The target is a nitrilase family protein from Bacteroidota: MSILKVAITQFNIAWKDKQANFTKIEELLAGKQADLVVLPEMFQTGFCTDDAAIAETMEGESIVWIQEFSKEMDAAVCGSLAIKEEGVIYNRLIMASKGEVVGHYDKTHLFGMGGEPEHIAPGSSKVDMVVQDFKIRTTVCYDLRFPYTSFNDSEYDILLNVANWPSARITHWDVLLQARAIENQAYVIACNRVGEQLDKDGKAFYYPGHSSVYSPSGEQLAHSLKEEVIEISLDKKEIETTREKLPFLKDRRM

The starting binder is a nanobody, numbered sequentially along its chain: QVQLQESGGGLVQAGGSLRLSCAVSGSIFKIDRMGWYRQAPGKQREFVASIAGSGLTDYRDSVKGRFTISRDNAKNTVYLQMNSLKPEDTAVYYCNAVIRRPSDPDGSPVYWGQGTQVTVSS

Predicted complex (target, then binder):
């Protein structure tokens, strides 16, 4: 297959209400077809890093849900959530397909300003996952700021980022995503949440979305400022043509 | 205090046009985003249009091609030009803005106007 159909689910995550979030995702994706469904960072709770009660094991309800949903959609489904393993909590991106977890990636760069490192442990490895014949580099939110995580040493086709990226720094999000597409000569798929969120002290944060798709040459192919599903088809031939015309990846050094 | 004030609503026949304005006043560090929402009686408030600080825009599918959002940063004002109006566009239209204040540059509270009625007669 040389075409990948992608559904990017930009939605307003209900704070710590897993069932409402599952229902919302199901409603947004009802009747849609995709090869890859992308959900935001911590899609079932929002960016809640200081409450151990929301973390699940790899056998938890959210893992069961994503497995079942992947079967219902006949698609790979991915997003991140808090996963507890042997007493340690990770911000873990899960990919499920055909009713099974087929891979995971633990967020490597934790958001220090938000206190994430106080309760979450960093991952240690870059992870590529395959959907059909597309190789996908997986990253989570803050990882975007750190080019090492995105460095295309594997000739991946797609850079994926799932996020809760706030309005105050949305210009950084937009610029960095485009830069990552250009420098790695890969599609960029980025899924952010939308909506207003109050923290425990009543301080308001707005998440503006800006979920986007960039071509391997840096053209913005899609974007959204609202709650919706972005549907787009990615062509592997576009990657091949770009790298053929501009053969820059062979000149990279570690 | 930050305040938002809509204007420009009214009664118009189907096929007609209206231009809504929303001016932001008060102590502002930066307006990151402005938008329009609407609420018909007995319905939930729904997204109509948004414009980011960069100028990037987005629209509800049912209004795309008929409505145009724009902003004047010097006046801290957002506009909604509504053309080819239909009876189903009848609603109270609310503007909102995501505004950072000098005292809290990391916060991103959303402020809402009080709304302006738009009525499209058939």
């Amino acid at each position: 297959m040389s075409i990948l159909k992608v559904a990017i689910t930009q939605f307003n995550i209900a704070w710590k209400d897993k069932q409402a979030n599952f229902t919302k995702i199901e409603e947004l994706l009802a009747g849609k077809q995709a090869d890859l469904v992308v959900l935001p960072e911590m899609f079932q709770t929002g960016f809640c890093t200081d409450d151990a009660a929301i973390a699940e094991t790899m056998e938890g309800e959210s893992i069961v849900w994503i497995q079942e949903f992947s079967k219902e959609m006949d698609a790979a489904v991915c997003g991140s959530l808090a996963i507890k393993e042997e007493g340690v909590i990770y911000n873990r991106l899960i990919m499920a397909s055909k009713g099974e977890v087929v891979g995971h990636y633990d967020k490597t760069h934790l958001f220090g300003m938000g206190g994430e490192p106080e309760h979450i442990a960093p991952g240690s490895s870059k992870v590529d996952m395959v959907v059909q014949d597309f190789k996908i580099r997986t990253t989570v939110c803050y990882d975007l700021r750190f080019p090492y995580t995105s460095f295309n040493d594997s000739e991946y086709d797609i850079l994926l980022n799932v996020a809760n990226w706030p309005s105050a720094r949305i210009t950084h999000w937009d610029v960095l995503l485009q830069a990552r597409a250009i420098e790695n000569q890969a599609y960029v798929i980025a899924c952010n949440r939308v909506g207003e969120q109050l923290d425990k002290d009543g301080k308001a944060f707005y998440y503006p979305g800006h979920s986007s798709v960039y071509s391997p040459s840096g053209e913005q192919l899609a974007h959204s400022l609202k709650e919706e599903v972005i549907e787009i088809s990615l062509d592997k031939k576009e990657i091949e043509t770009t790298r053929e015309k501009l053969p820059f990846l062979k000149d990279r050094r570690m | 205090q930050v305040q938002l004030q809509e204007s420009g609503g009214g009664l118009v026949q189907a096929g007609g046009s209206l231009r809504l304005s929303c001016a932001v006043s008060g102590s502002i560090f930066k307006i990151d985003r402005m938008g329009w929402y609407r609420q018909a009686p007995g319905k939930q408030r729904e997204f109509v249009a948004s414009i980011a600080g960069s100028g990037l825009t987005d629209y509800r599918d049912s209004v795309k091609g008929r409505f145009t959002i724009s902003r004047d940063n010097a006046k801290n004002t957002v506009y909604l030009q509504m053309n080819s109006l239909k009876p189903e566009d009848t609603a109270v239209y609310y503007c909102n803005a995501v505004i950072r204040r000098p005292s809290d540059p990391d916060g991103s509270p959303v402020y809402w106007g009080q709304g302006t009625q738009v009525t499209v007669s058939s």

All structures here are predicted, and the binding outcomes are computed from them rather than measured.

Does S to Y at position 108, in the binder's CDR3, make it less sticky toward the target? Yes, far less sticky in the prediction. S108 makes backbone hydrogen bonds with the target's A204 and Y206, and its hydroxyl also bonds to the Y206 backbone. With tyrosine, no reliable binding pose emerges, perhaps because the ring cannot fit where the chains run so close.

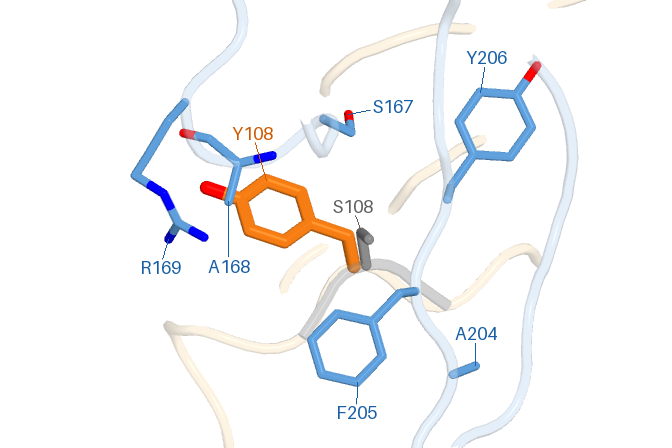
S to Y at position 108, overlaid on the earlier pose, with the old side chain gray, the new one orange, and target residues including A204, F205 and Y206 blue. Dashes in these pictures mark polar contacts in a single prediction; the text follows the consensus of the predictions, so the two can differ.

Is predicted binding increased, decreased or unchanged by I to V at position 99, in CDR3? Essentially unchanged. Neither side chain keeps steady contact with the target. The starting design remains the template, the best design so far, on which each step builds.

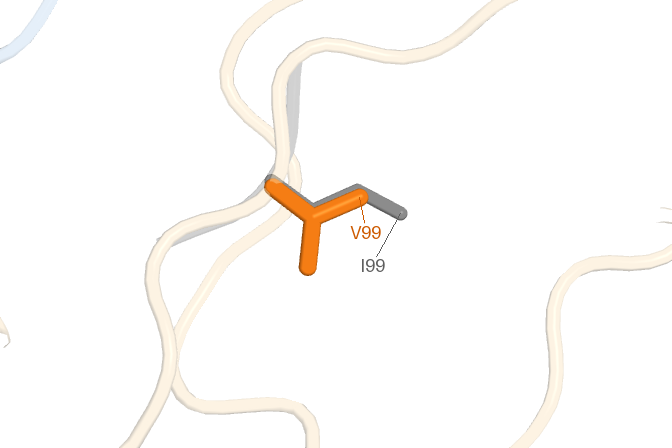
I to V at position 99, with no target residue near enough to draw.

Imagine the template with G to S at position 53 in CDR2 and R to Q at position 100 in CDR3. How would its affinity compare? Predicted affinity is higher, and both mutations carry forward. Position 53 has no lasting target contact either way, and Q100 rests against the target's A168 as R100 did. The contacts do not explain the gain.

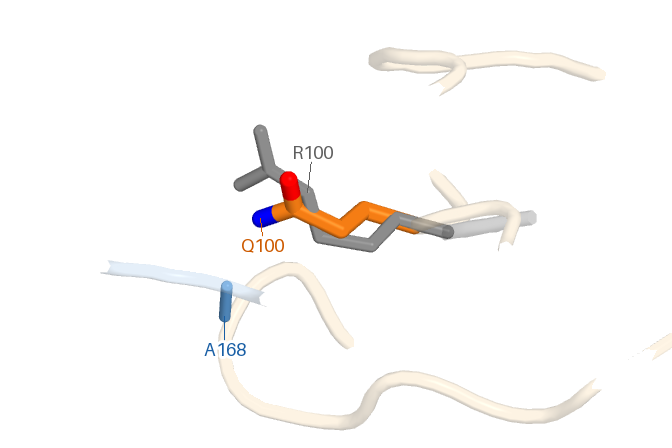
R to Q at position 100, beside the target's A168.

After D to H at position 32 and R to K at position 33, both in CDR1, does binding go down? Yes, predicted binding falls sharply, so the template stays. D32 hydrogen bonds to the target's S167, while R33 bonds to and lies against its Y206. The variant cannot be placed with confidence; disturbing either contact could be responsible.

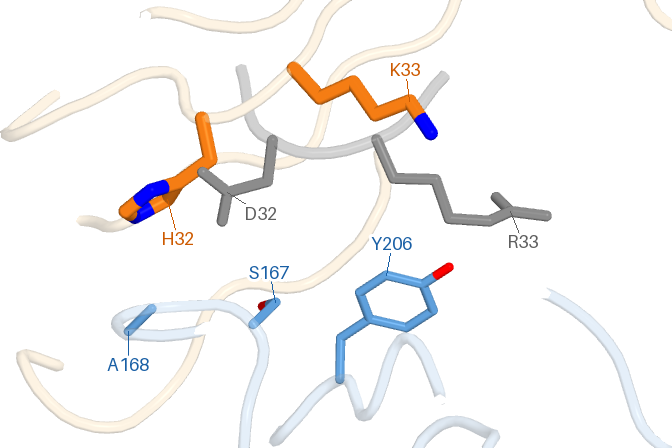
D to H at position 32 and R to K at position 33, with the target's S167, A168 and Y206.

Good or bad for binding: S to N at position 54 in CDR2, with S to D at position 103 in CDR3? Good, the prediction says, and both join the template. N54 hydrogen bonds to the target's D174, where the shorter serine had no steady partner. Position 103 makes no consistent contact before or after. The amide's reach is a plausible cause, though this step does not separate the mutations.

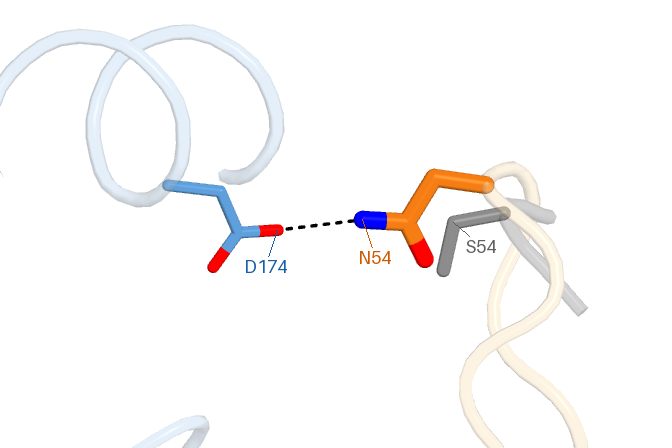
S to N at position 54, with the target's D174.

With N to R at position 54 and S to D at position 108, does the binder become less sticky? Yes, it is predicted to be much less sticky, and both are dropped. The mutations replace side chains that bond to the target's D174 and Y206 backbone, and no dependable pose remains to show which matters more.

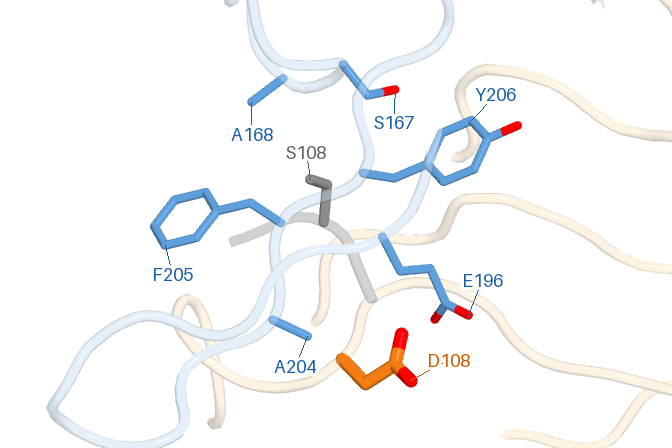
S to D at position 108, overlaid on the earlier pose near the target's A204, F205 and Y206.

Does S to N at position 108 increase binding, decrease it or leave it unchanged? Predicted binding decreases, and serine stays. N108 keeps the bonds to the target's Y206 and presses against its S167, A168, F205 and Y206, but loses the backbone bond to A204. Extra contact seems a poor trade for backbone pairing.

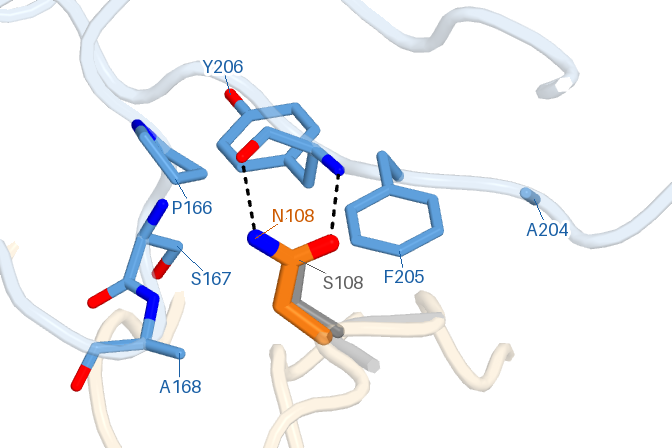
S to N at position 108, among target residues including S167, A168, A204 and Y206.

Suppose the template takes D to Y at position 106 and S to P at position 108, both in CDR3. How would affinity compare? It is predicted to be far lower, and neither is kept. The pose is uncertain, but chemistry suggests reasons: tyrosine cannot reproduce D106's salt bridge to the target's R169, and proline lacks both serine's hydroxyl and its backbone NH.

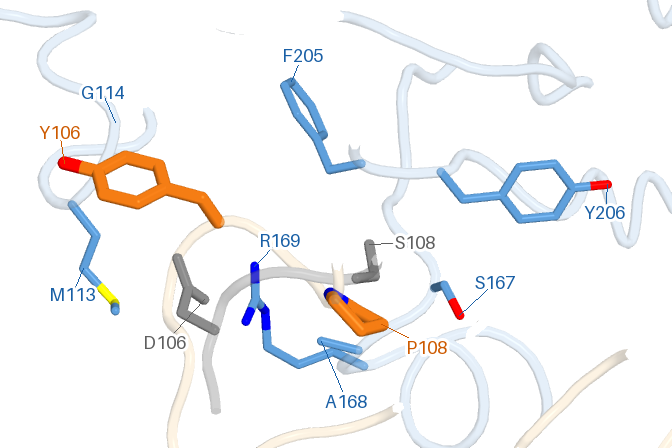
D to Y at position 106 and S to P at position 108, near the target's R169, F205 and Y206.

Does binding go down after S to W at position 50, in CDR2? Yes, modelled binding goes down, and the template is unchanged. S50 only grazes the target's L225. Tryptophan packs against it, but the binder's V110 loses contact with the target's E196, suggesting that the bulk shifts the fit elsewhere.

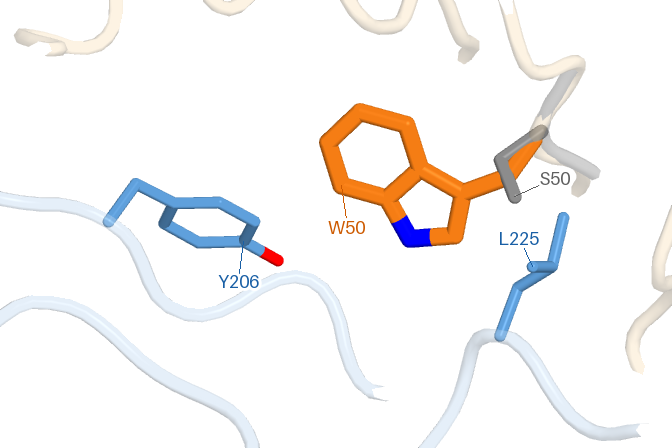
S to W at position 50, with the target's Y206 and L225.

Is R to L at position 33, with D to Y at position 106, good or bad for binding? Very bad, by prediction, so both are discarded. L33 still touches the target's Y206 but gives up arginine's bonds to the P208 and L225 backbones. Y106 only brushes the target, losing the R169 salt bridge. Despite some new contacts nearby, the binder also loses D104's salt bridge to the target's K203 and S108's hydroxyl bond.

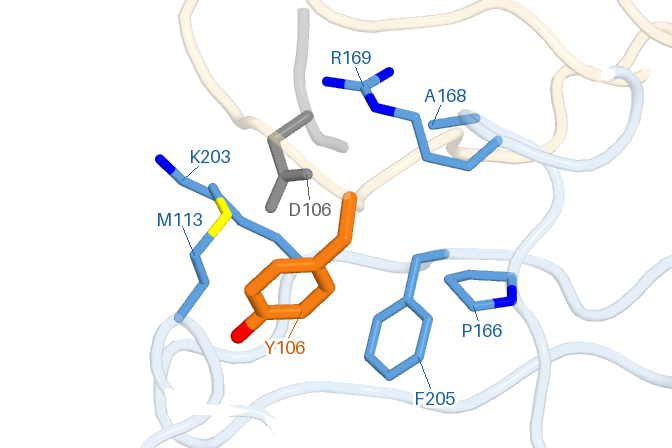
D to Y at position 106, near the target's M113, A168, R169 and K203.

Does V in place of serine, that is, S to V at position 108, make the binder less sticky? Yes, far less in the prediction, and serine is retained. Valine touches the target's A168 and keeps the backbone bond to A204, but the bonds to Y206 vanish. A branched side chain with no hydroxyl appears ill suited to this polar spot.

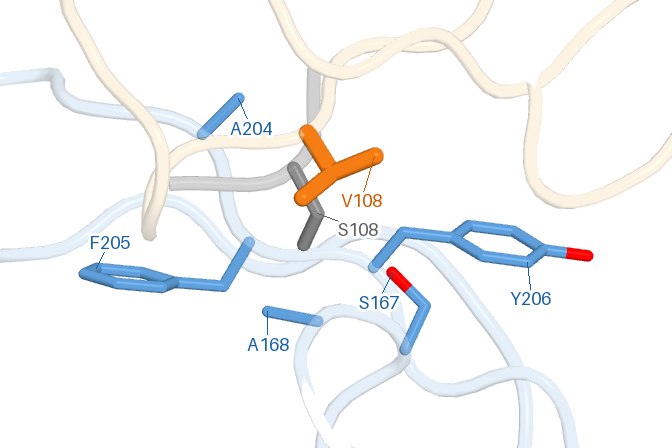
S to V at position 108, with the target's A168, A204 and Y206.

Is binding increased, decreased or unchanged by R to E at position 33? Predicted binding increases, and E33 enters the template. Arginine lay against the target's Y206 and L225 and bonded to the P208 and L225 backbones. Glutamate instead rests on P208 and hydrogen bonds to the target's H210. That new partner may explain the gain: a carboxylate can accept a bond from histidine, as the lysine and leucine side chains tried earlier cannot.

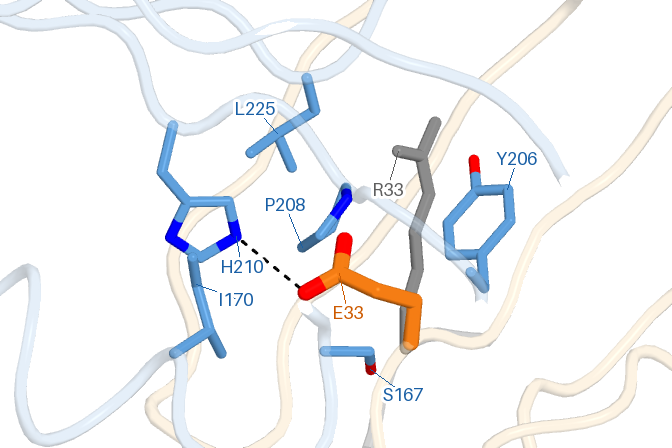
R to E at position 33, with the target's Y206, P208, H210 and L225.

Picture the template with L to I at position 56 in CDR2 and S to A at position 108. How would its affinity compare? Computed affinity is lower, so neither stays. I56 keeps leucine's contact with the target's H223 and adds L225. A108 holds the backbone bond to the target's A204 but loses those to Y206, hinting that smallness alone is not enough, although either mutation could contribute.

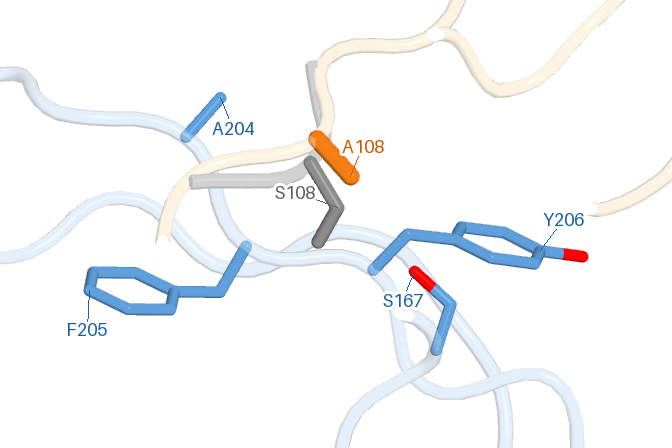
S to A at position 108, beside the target's S167, A204, F205 and Y206.

After L to K at position 56 and V to G at position 110 in CDR3, does binding drop? Yes, steeply in the prediction, and the template stands. K56 still touches the target's H223 and gains a bond to Q220, but the binder's neighboring T57 loses its backbone bond to H223. G110 makes a backbone bond to the target's E196 while giving up valine's packing on E196 and Y206. The new bonds apparently fail to cover the losses.

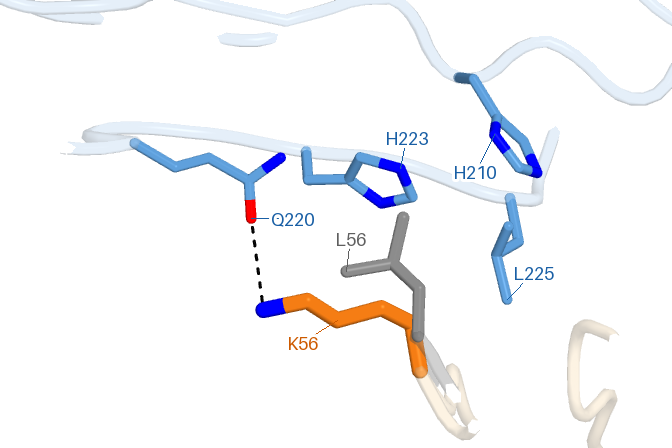
L to K at position 56, with the target's H210, Q220, H223 and L225.

Good or bad for binding: D to E at position 58 in CDR2, with D to K at position 104 in CDR3? Very bad, as modelled, and neither is adopted. D58 hydrogen bonds to the target's S224 and L225 backbone and forms a salt bridge with K226, while D104 pairs with the target's K203. The variant has no trustworthy pose. Glutamate may be too long for the first site, and lysine may be repelled at the second.

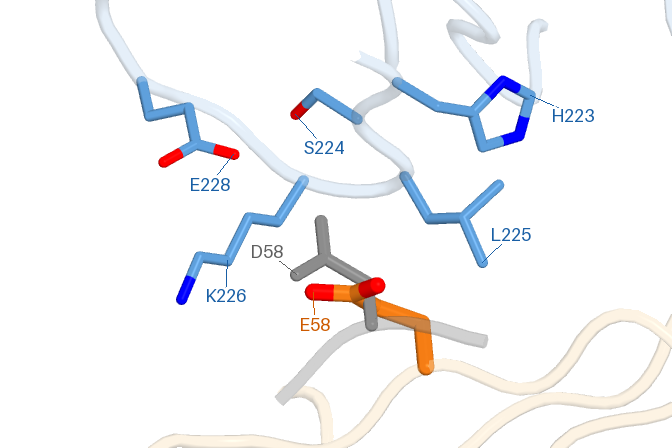
D to E at position 58, near the target's S224, L225, K226 and E228.

The best design overall carries R to E at position 33, G to S at position 53, S to N at position 54, R to Q at position 100 and S to D at position 103. It is predicted to bind far better than the start, with a confidently modelled interface.

Its sequence is: QVQLQESGGGLVQAGGSLRLSCAVSGSIFKIDEMGWYRQAPGKQREFVASIASNGLTDYRDSVKGRFTISRDNAKNTVYLQMNSLKPEDTAVYYCNAVIQRPDDPDGSPVYWGQGTQVTVSS

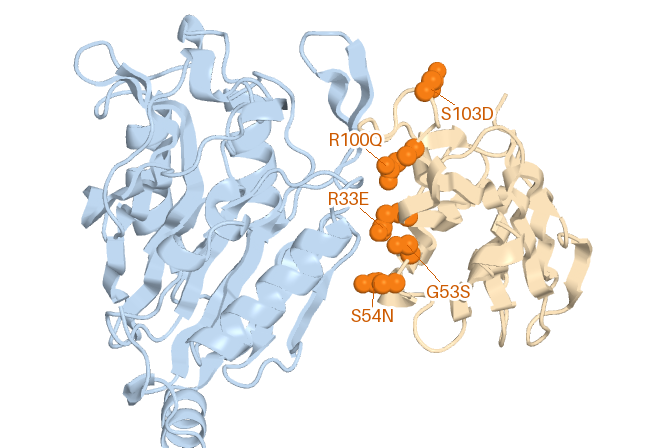
The final complex, with the target pale blue, the binder pale orange and the mutated side chains as orange spheres.

The predictions favor a binder whose CDR3 pairs with the target's backbone at A204 and Y206. Small, hydroxyl-bearing serine suits binder position 108: tyrosine, asparagine and valine each do worse alone, as do aspartate, proline and alanine alongside other mutations. Nearby, the binder's V98 and V110 supply compact hydrophobic packing against the target's Y206.

They also favor keeping acidic side chains opposite the target's positive charges: binder D58 and D61 at K226, D104 at K203, and D106 at R169. Polar partners complete the pattern, with binder D32 bonding to the target's S167, E33 to H210 and N54 to D174. Only the gain from E33 is shown in isolation. In CDR2, L56 and the T57 backbone hold the target's H223.

The changes to avoid are bulk at binder positions 50 and 108, removal of the salt-bridging aspartates, and new contacts that come at the cost of the binder's backbone hydrogen bonds.